# Fitting a minibinder to the TusE homolog of Haemophilus influenzae

The site considered here, on the sulfurtransferase TusE homolog from Haemophilus influenzae, mixes aromatic and aliphatic side chains with long, flexible charged ones. A binder has to cover the nonpolar surface while leaving each nearby charge either a partner or access to water.

Target sequence: MLNINGIEVETDKDGYLLHSQQWNEDAARAIAQLESIELTDAHWEVIYFVRDFYQEYNTSPAIRMLVKAMAEKLGADKGNSRYLQHLFPEGPAKQATKLAGLPKPAKCL

Starting binder, 92 residues: GPSPAERETAEREAIANIEFYRKLIADSDMLLNPMLNDPESGLPPVEQAFEELSAMFRTLFALARIASPELLRRAEELYRYFLRKGAEYAAQ

Predicted complex (target, then binder):
Amino acid sequence: MLNINGIEVETDKDGYLLHSQQWNEDAARAIAQLESIELTDAHWEVIYFVRDFYQEYNTSPAIRMLVKAMAEKLGADKGNSRYLQHLFPEGPAKQATKLAGLPKPAKCL
Amino acid sequence: GPSPAERETAEREAIANIEFYRKLIADSDMLLNPMLNDPESGLPPVEQAFEELSAMFRTLFALARIASPELLRRAEELYRYFLRKGAEYAAQ
Repeated sequence: MLNINGIEVETDKDGYLLHSQQWNEDAARAIAQLESIELTDAHWEVIYFVRDFYQEYNTSPAIRMLVKAMAEKLGADKGNSRYLQHLFPEGPAKQATKLAGLPKPAKCL
Repeated sequence: GPSPAERETAEREAIANIEFYRKLIADSDMLLNPMLNDPESGLPPVEQAFEELSAMFRTLFALARIASPELLRRAEELYRYFLRKGAEYAAQ
């Protein structure tokens, strides 16, 4: 359970939002505190990339797809495992999806 | 049926998705090559990425079907190319 500006937002036991439509940037900041991540512009770029990916393709990208898709759209200097692991030390696809307020991929986690 | 505006939007999205998916498939070793599966890497097997891209094609077909028969044919051709790439990796 997260408290965001006085509104309780439900999460599952792993910290994913139960109702993705409740996502906003304050929800992302609350999740980042739980994940021990200080959000920077680079983090926000990836969070919104994953949200756009989900909106367009109806799936949260697993790590191999995330790396490849980011390389194609943002360039190889951002679309690589080292860059993403630095931003999301506990698992880039997992943490970025959670911060983006998106559901776990049924097959890709 | 879809309005002219809905058809135009689906057409733009289908074209963009065809171009994007083609790039994903064309340089596909990291995504699709099972020779790069490494249980010690912490990365899921490439078969998972194959299934993920297969699911994305279902969305593309839905868009292309709204857009035009020509774009549906192009999406189907791209899907066959994707399957050939997968088969080539499986045969190595």

Every structure and binding outcome below comes from a predictive model, and none has been measured. Each variant is built on the current lead, the best design so far, and compared with it.

## 1. E13K/M30F

The binder's E13 lies in helix 1 and M30 in helix 2. Neither has assignable contacts, because the model cannot place the starting binder reliably. The variant ranks higher and becomes the current lead.

K13 hydrogen-bonds to and rests against target N58. F30 lies against target R64 and V67, with a backbone hydrogen bond to R64. Either swap could help settle the binder, and their effects are not separated.

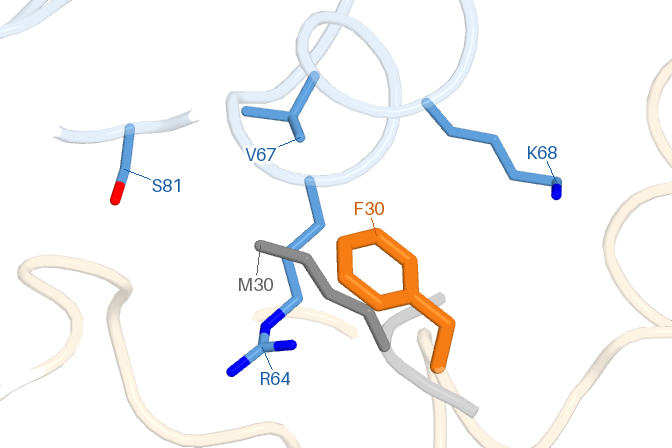
M30F beside target R64, V67, K68 and S81, with the old side chain gray, the new one orange and target residues blue. The close-ups each come from a single predicted structure, whose polar contacts are dashed; the text counts only contacts that most of the models share.

## 2. F20M/M56F

In binder helix 1, F20 meets the rings of target F53 and Y57, while M56 in helix 3 touches target T59 and M65. Predicted affinity is about the same, so the lead stays.

M20 reaches both rings, suggesting that a long, flexible nonpolar chain can replace phenylalanine. F56 keeps target M65 and exchanges T59 for A62.

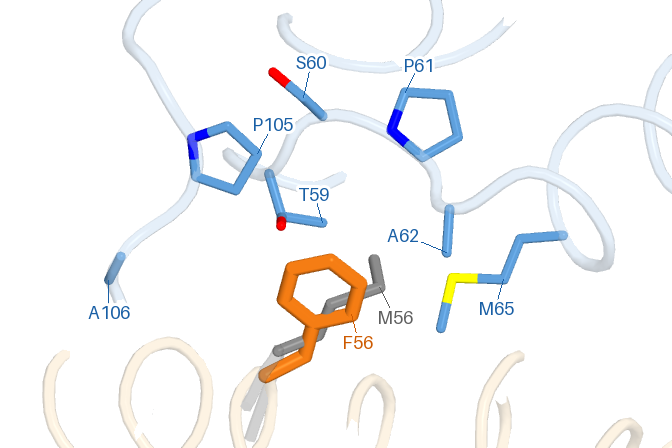
M56F among target residues including T59, A62 and M65.

## 3. L24R

L24, in binder helix 1, lies against target M65 and K68. The swap scores level with the lead and is not kept.

Arginine preserves that packing and adds a salt bridge to target E72. Binder D27 loses its bridge to target K68, which may cancel the gain.

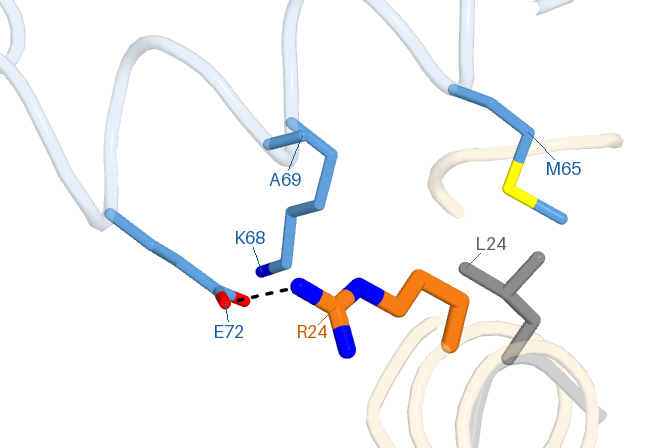
L24R with target M65, K68, A69 and E72.

## 4. L43N/E52H

The binder's loop residue L43 contacts target R64 and S81, and E52 in helix 3 contacts target A62 and K107. The predicted effect is strongly negative, and both swaps are dropped.

The model no longer finds a dependable placement. Losing leucine's nonpolar surface or an acid near the target's basic residues could be responsible, but neither swap is tested alone.

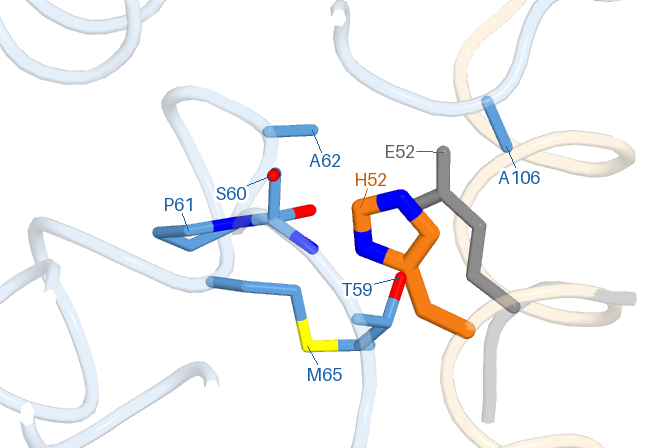
E52H near target T59, A62, M65 and A106, with the old binder overlaid on the new pose.

## 5. P45D

P45, in binder helix 3, only grazes target R64. The ranking hardly moves, and proline stays.

Aspartate is just as marginal a neighbor and forms no salt bridge. An opposite charge apparently offers little unless it is positioned to pair.

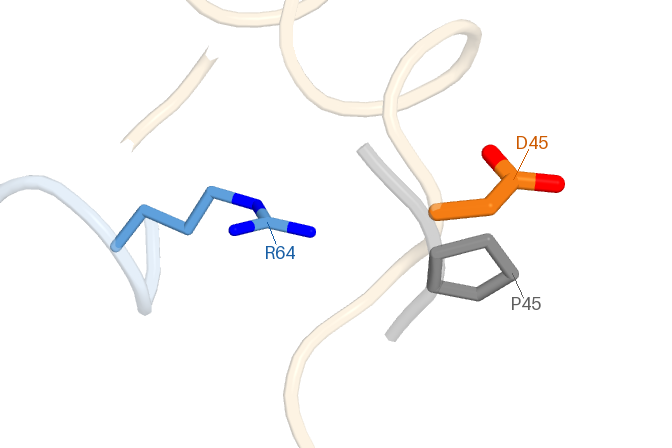
P45D and target R64.

## 6. Q48K

Further along binder helix 3, Q48 brushes target K107. The predicted effect is neutral, leaving the lead unchanged.

K48 makes no lasting contact with the target, so this position probably contributes little.

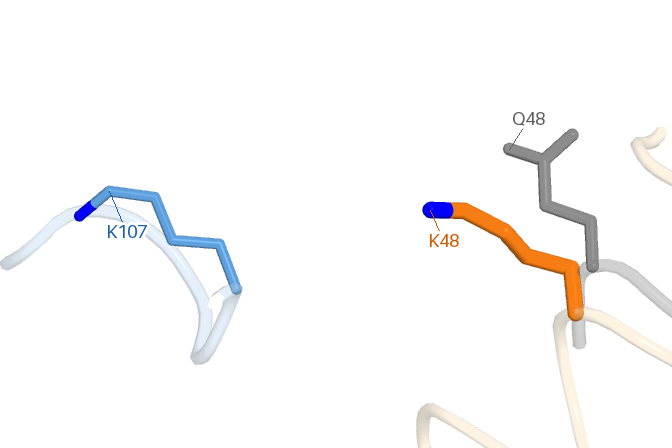
Q48K and target K107.

## 7. M56F

Binder M56, which rests against target T59 and M65, is now swapped alone. The variant probably ranks lower and is set aside.

The ring keeps both partners and also reaches target P61 and A62. These contacts do not explain a decline, though flexible methionine may fit more comfortably. Any penalty is not evident alongside F20M in variant 2.

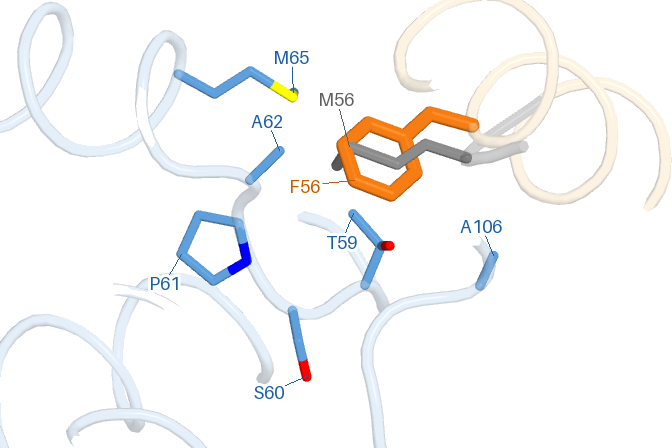
M56F with target T59, P61, A62, M65 and their neighbors.

## 8. S41D/V46P

The binder's loop residue S41 shares a backbone hydrogen bond with target S81, and V46 in helix 3 skims target R64. By the model, this variant is about as likely to bind as the lead, which stays.

D41 retains the bond, as is plausible for a backbone interaction. P46 has no persistent partner, but valine had little contact to lose.

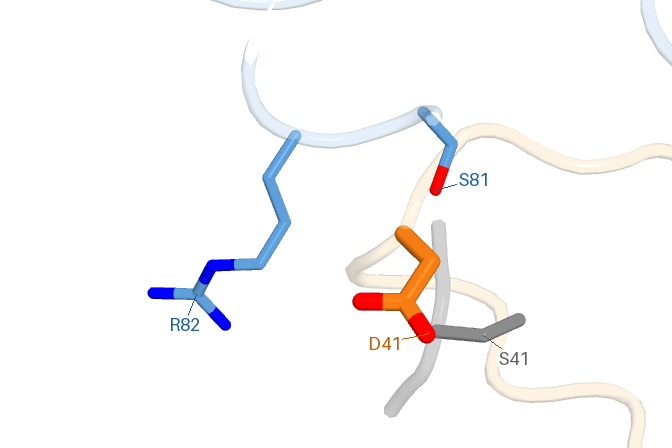
S41D beside target S81 and R82.

## 9. F20V

Valine replaces binder F20, the ring lying against target F53 and Y57. Predicted affinity is lower, so phenylalanine remains.

The binder can no longer be placed with confidence. Since methionine is tolerated here, short, branched valine probably lacks the reach to meet the target's rings. It also tends to favor helices less.

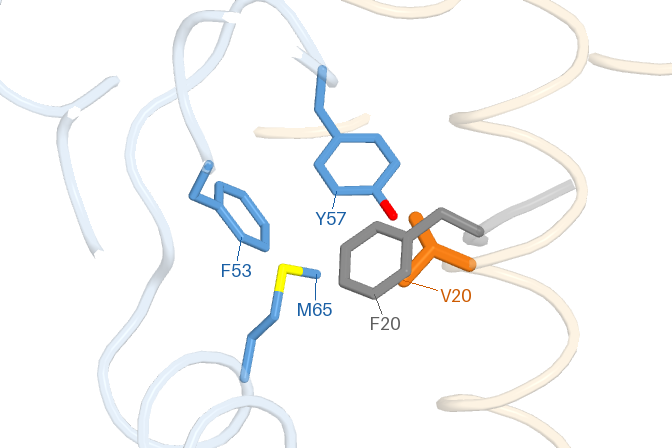
F20V with target F53, Y57 and M65.

## 10. F20W/N37E

Binder F20 contacts target F53 and Y57, while the loop residue N37 lightly touches target R64. The pair ranks alongside the lead and is not adopted.

W20 keeps the aromatic partners and extends to target K68, A69 and E72, while E37 remains at the edge of R64. Position 20 seems to have room for a larger ring, with no evident benefit in this pairing.

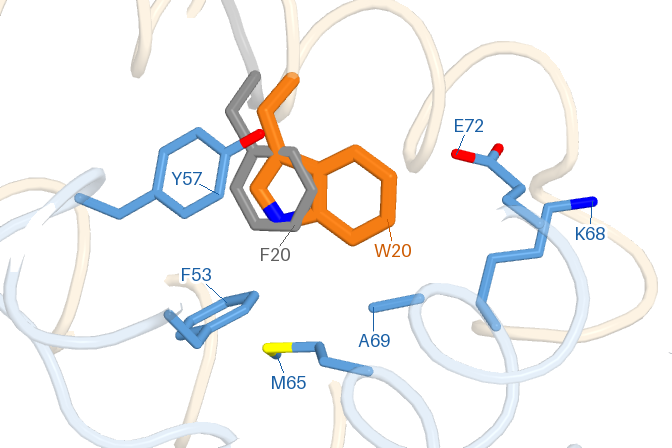
F20W with target F53, Y57, M65, K68, A69 and E72.

## 11. F30D

Binder F30 covers target R64 and V67 and has a backbone hydrogen bond to R64. Predicted affinity changes little, and F30 stays.

D30 gives up those contacts and forms a salt bridge with target K68, while binder D27 loses its own. The ring thus appears dispensable, which hints, without proving it, that K13 matters in variant 1.

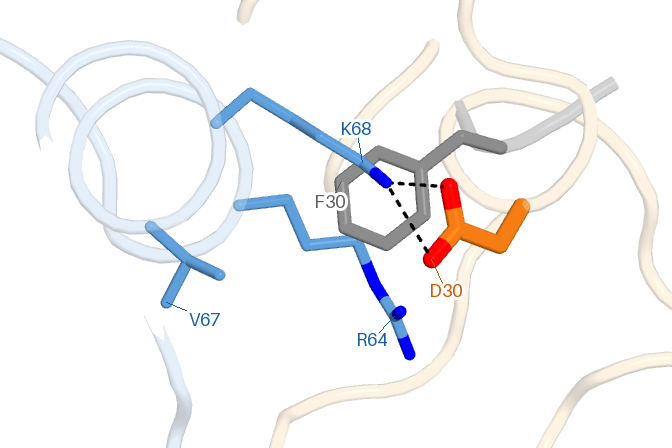
F30D beside target R64, V67 and K68.

## 12. G42S

G42 sits in a binder loop with no regular target partner. The variant scores about even with the lead and is not carried forward.

Serine hydrogen-bonds to target S81, including its backbone, and touches target Q85. Such bonds may merely replace bonds to water.

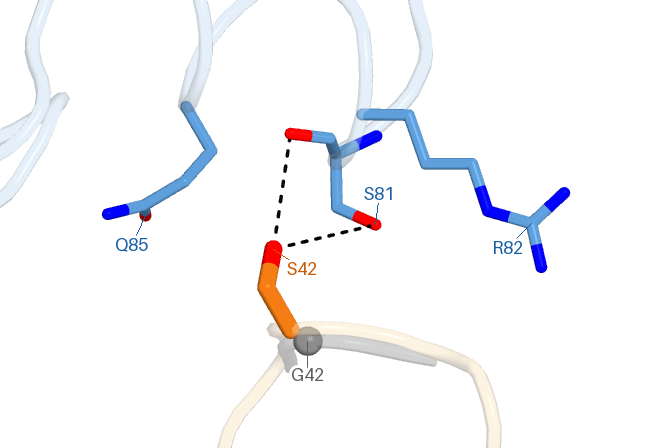
G42S with target S81, R82 and Q85.

## 13. F30E

A longer acid now replaces binder F30 beside target R64 and V67. There is no appreciable shift in rank, so the lead holds.

E30 makes only glancing contact with R64, and binder D27 again loses its bridge to target K68. Position 30 appears tolerant even without a replacement salt bridge.

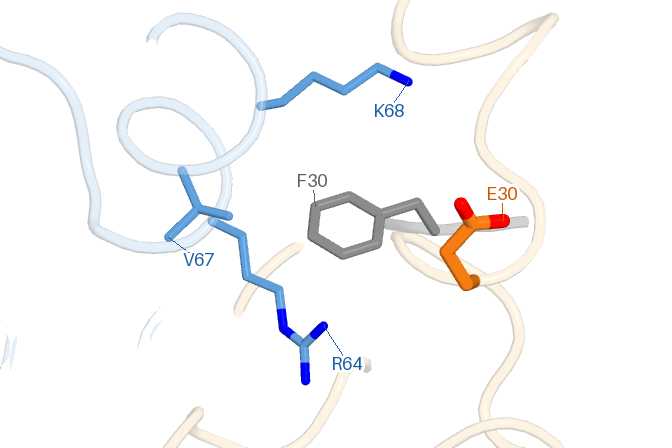
F30E beside target R64, V67 and K68.

## 14. Y21L

Y21, in binder helix 1, has only slight contact with target T59. This variant scores far above the lead and takes its place.

Leucine itself has no steady partner on the target. Elsewhere, binder F20 gains target K68, binder M56 gains target Y57, and binder E52 forms a salt bridge with target R64, although some other contacts with R64 disappear. The effect is probably indirect, with the smaller side chain letting helices 1 and 3 seat differently.

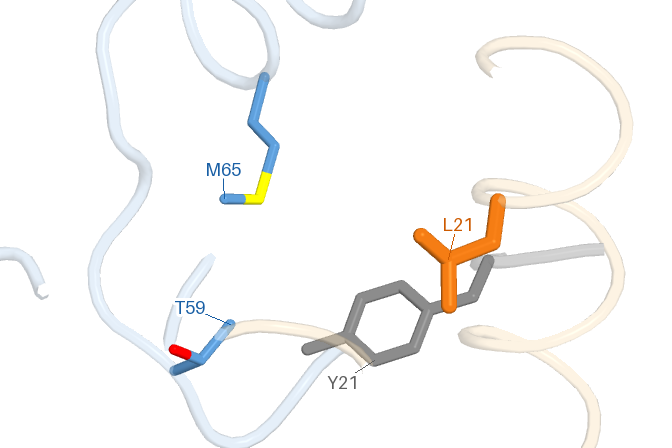
Y21L with target T59 and M65.

## 15. L36M

In the new lead, the binder's loop residue L36 nestles against target R64 and V67. The variant is less likely to bind, by the model, and is discarded.

M36 holds neither contact, and binder F30 also loses its packing against both residues. Leucine's compact, branched shape may brace this region better than flexible methionine.

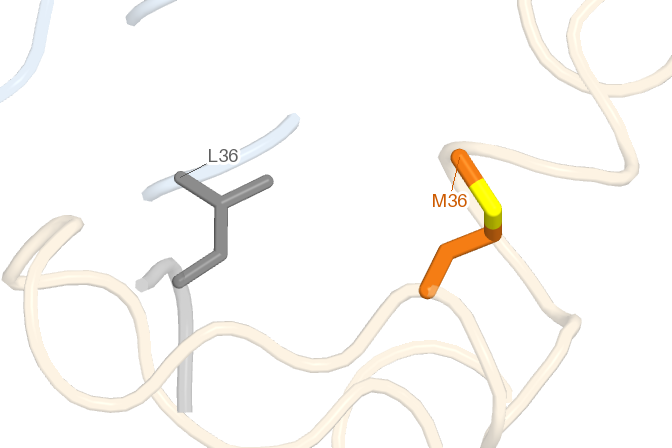
L36M, with the old binder overlaid on the new pose.

## 16. N37D

The neighboring binder residue N37 hydrogen-bonds to target R64. Predicted affinity is much lower with aspartate, so asparagine is retained.

D37 does form a salt bridge with R64. However, binder F20 and D27 lose their contacts with target K68, and binder F30 its packing against R64. The new pairing may pull the interface into a less favorable arrangement. Charge alone seems an insufficient explanation, since glutamate, which scarcely reaches R64, is tolerated in variant 10 on the earlier lead.

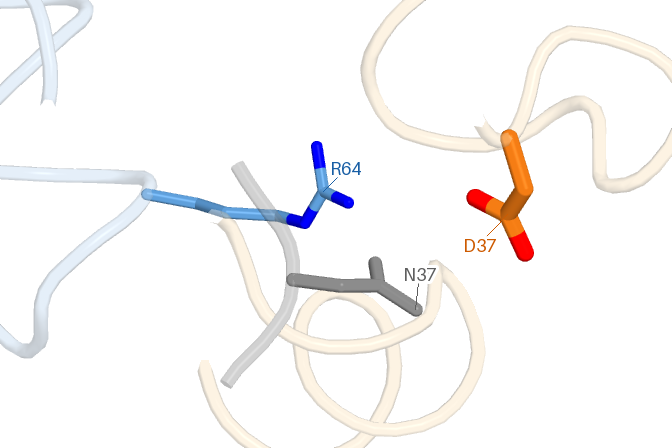
N37D and target R64, with the old binder overlaid on the new pose.

## 17. L31W

L31, in binder helix 2, makes a backbone hydrogen bond with target R64. The predicted effect is positive, and the swap is kept.

W31 makes the same bond, so its own contacts do not explain the gain. Nearby, binder L24 meets target M65 and binder D29 forms a salt bridge with target K68. Binder F30 regains its backbone bond to target R64 while leaving V67 and K68. The bulky ring may reposition helix 2.

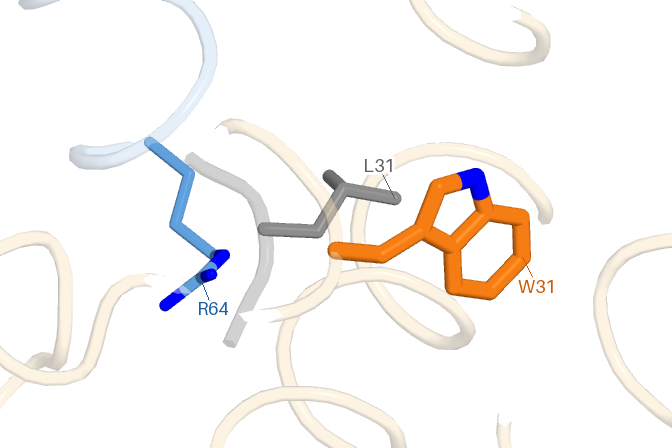
L31W and target R64.

## What this target wants from a binder

The best design overall carries E13K/Y21L/M30F/L31W. It ranks far higher than the start and has a confidently predicted interface.

Final sequence: GPSPAERETAERKAIANIEFLRKLIADSDFWLNPMLNDPESGLPPVEQAFEELSAMFRTLFALARIASPELLRRAEELYRYFLRKGAEYAAQ

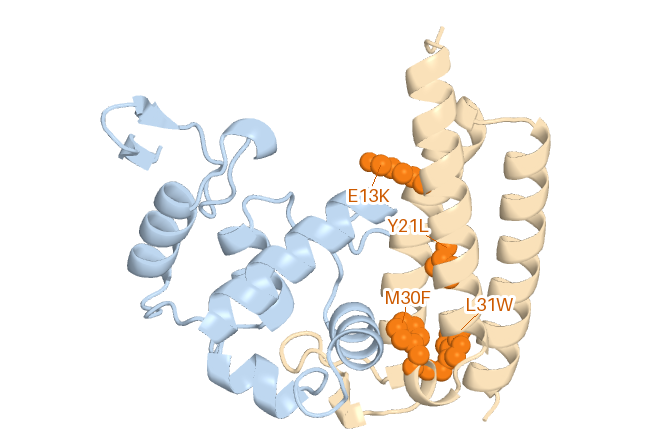
The final complex, with the target pale blue, the binder pale orange and side chains that differ from the start as orange spheres.

The predictions favor a nonpolar center. Binder position 20 needs a long or aromatic side chain against target F53 and Y57. Leucine suits binder position 36, against target R64 and V67, and methionine is probably preferable at 56, against target Y57, T59 and M65. Leucine at binder position 21 and tryptophan at 31 appear to help indirectly.

Polar contacts surround this center in the model. Binder K13 hydrogen-bonds to target Q55 and N58, binder N37 to target R64, and binder E52 to the target backbone from I63 to M65. Binder D27 and D29 pair with target K68, although neither is varied.

The predictions argue against valine at binder position 20, methionine at 36, aspartate at 37 and the L43N/E52H combination. Binder positions 24, 30, 41, 42, 45, 46 and 48 tolerate the swaps tried. An added salt bridge or hydrogen bond does not by itself raise predicted affinity, and should be weighed against the contacts it displaces.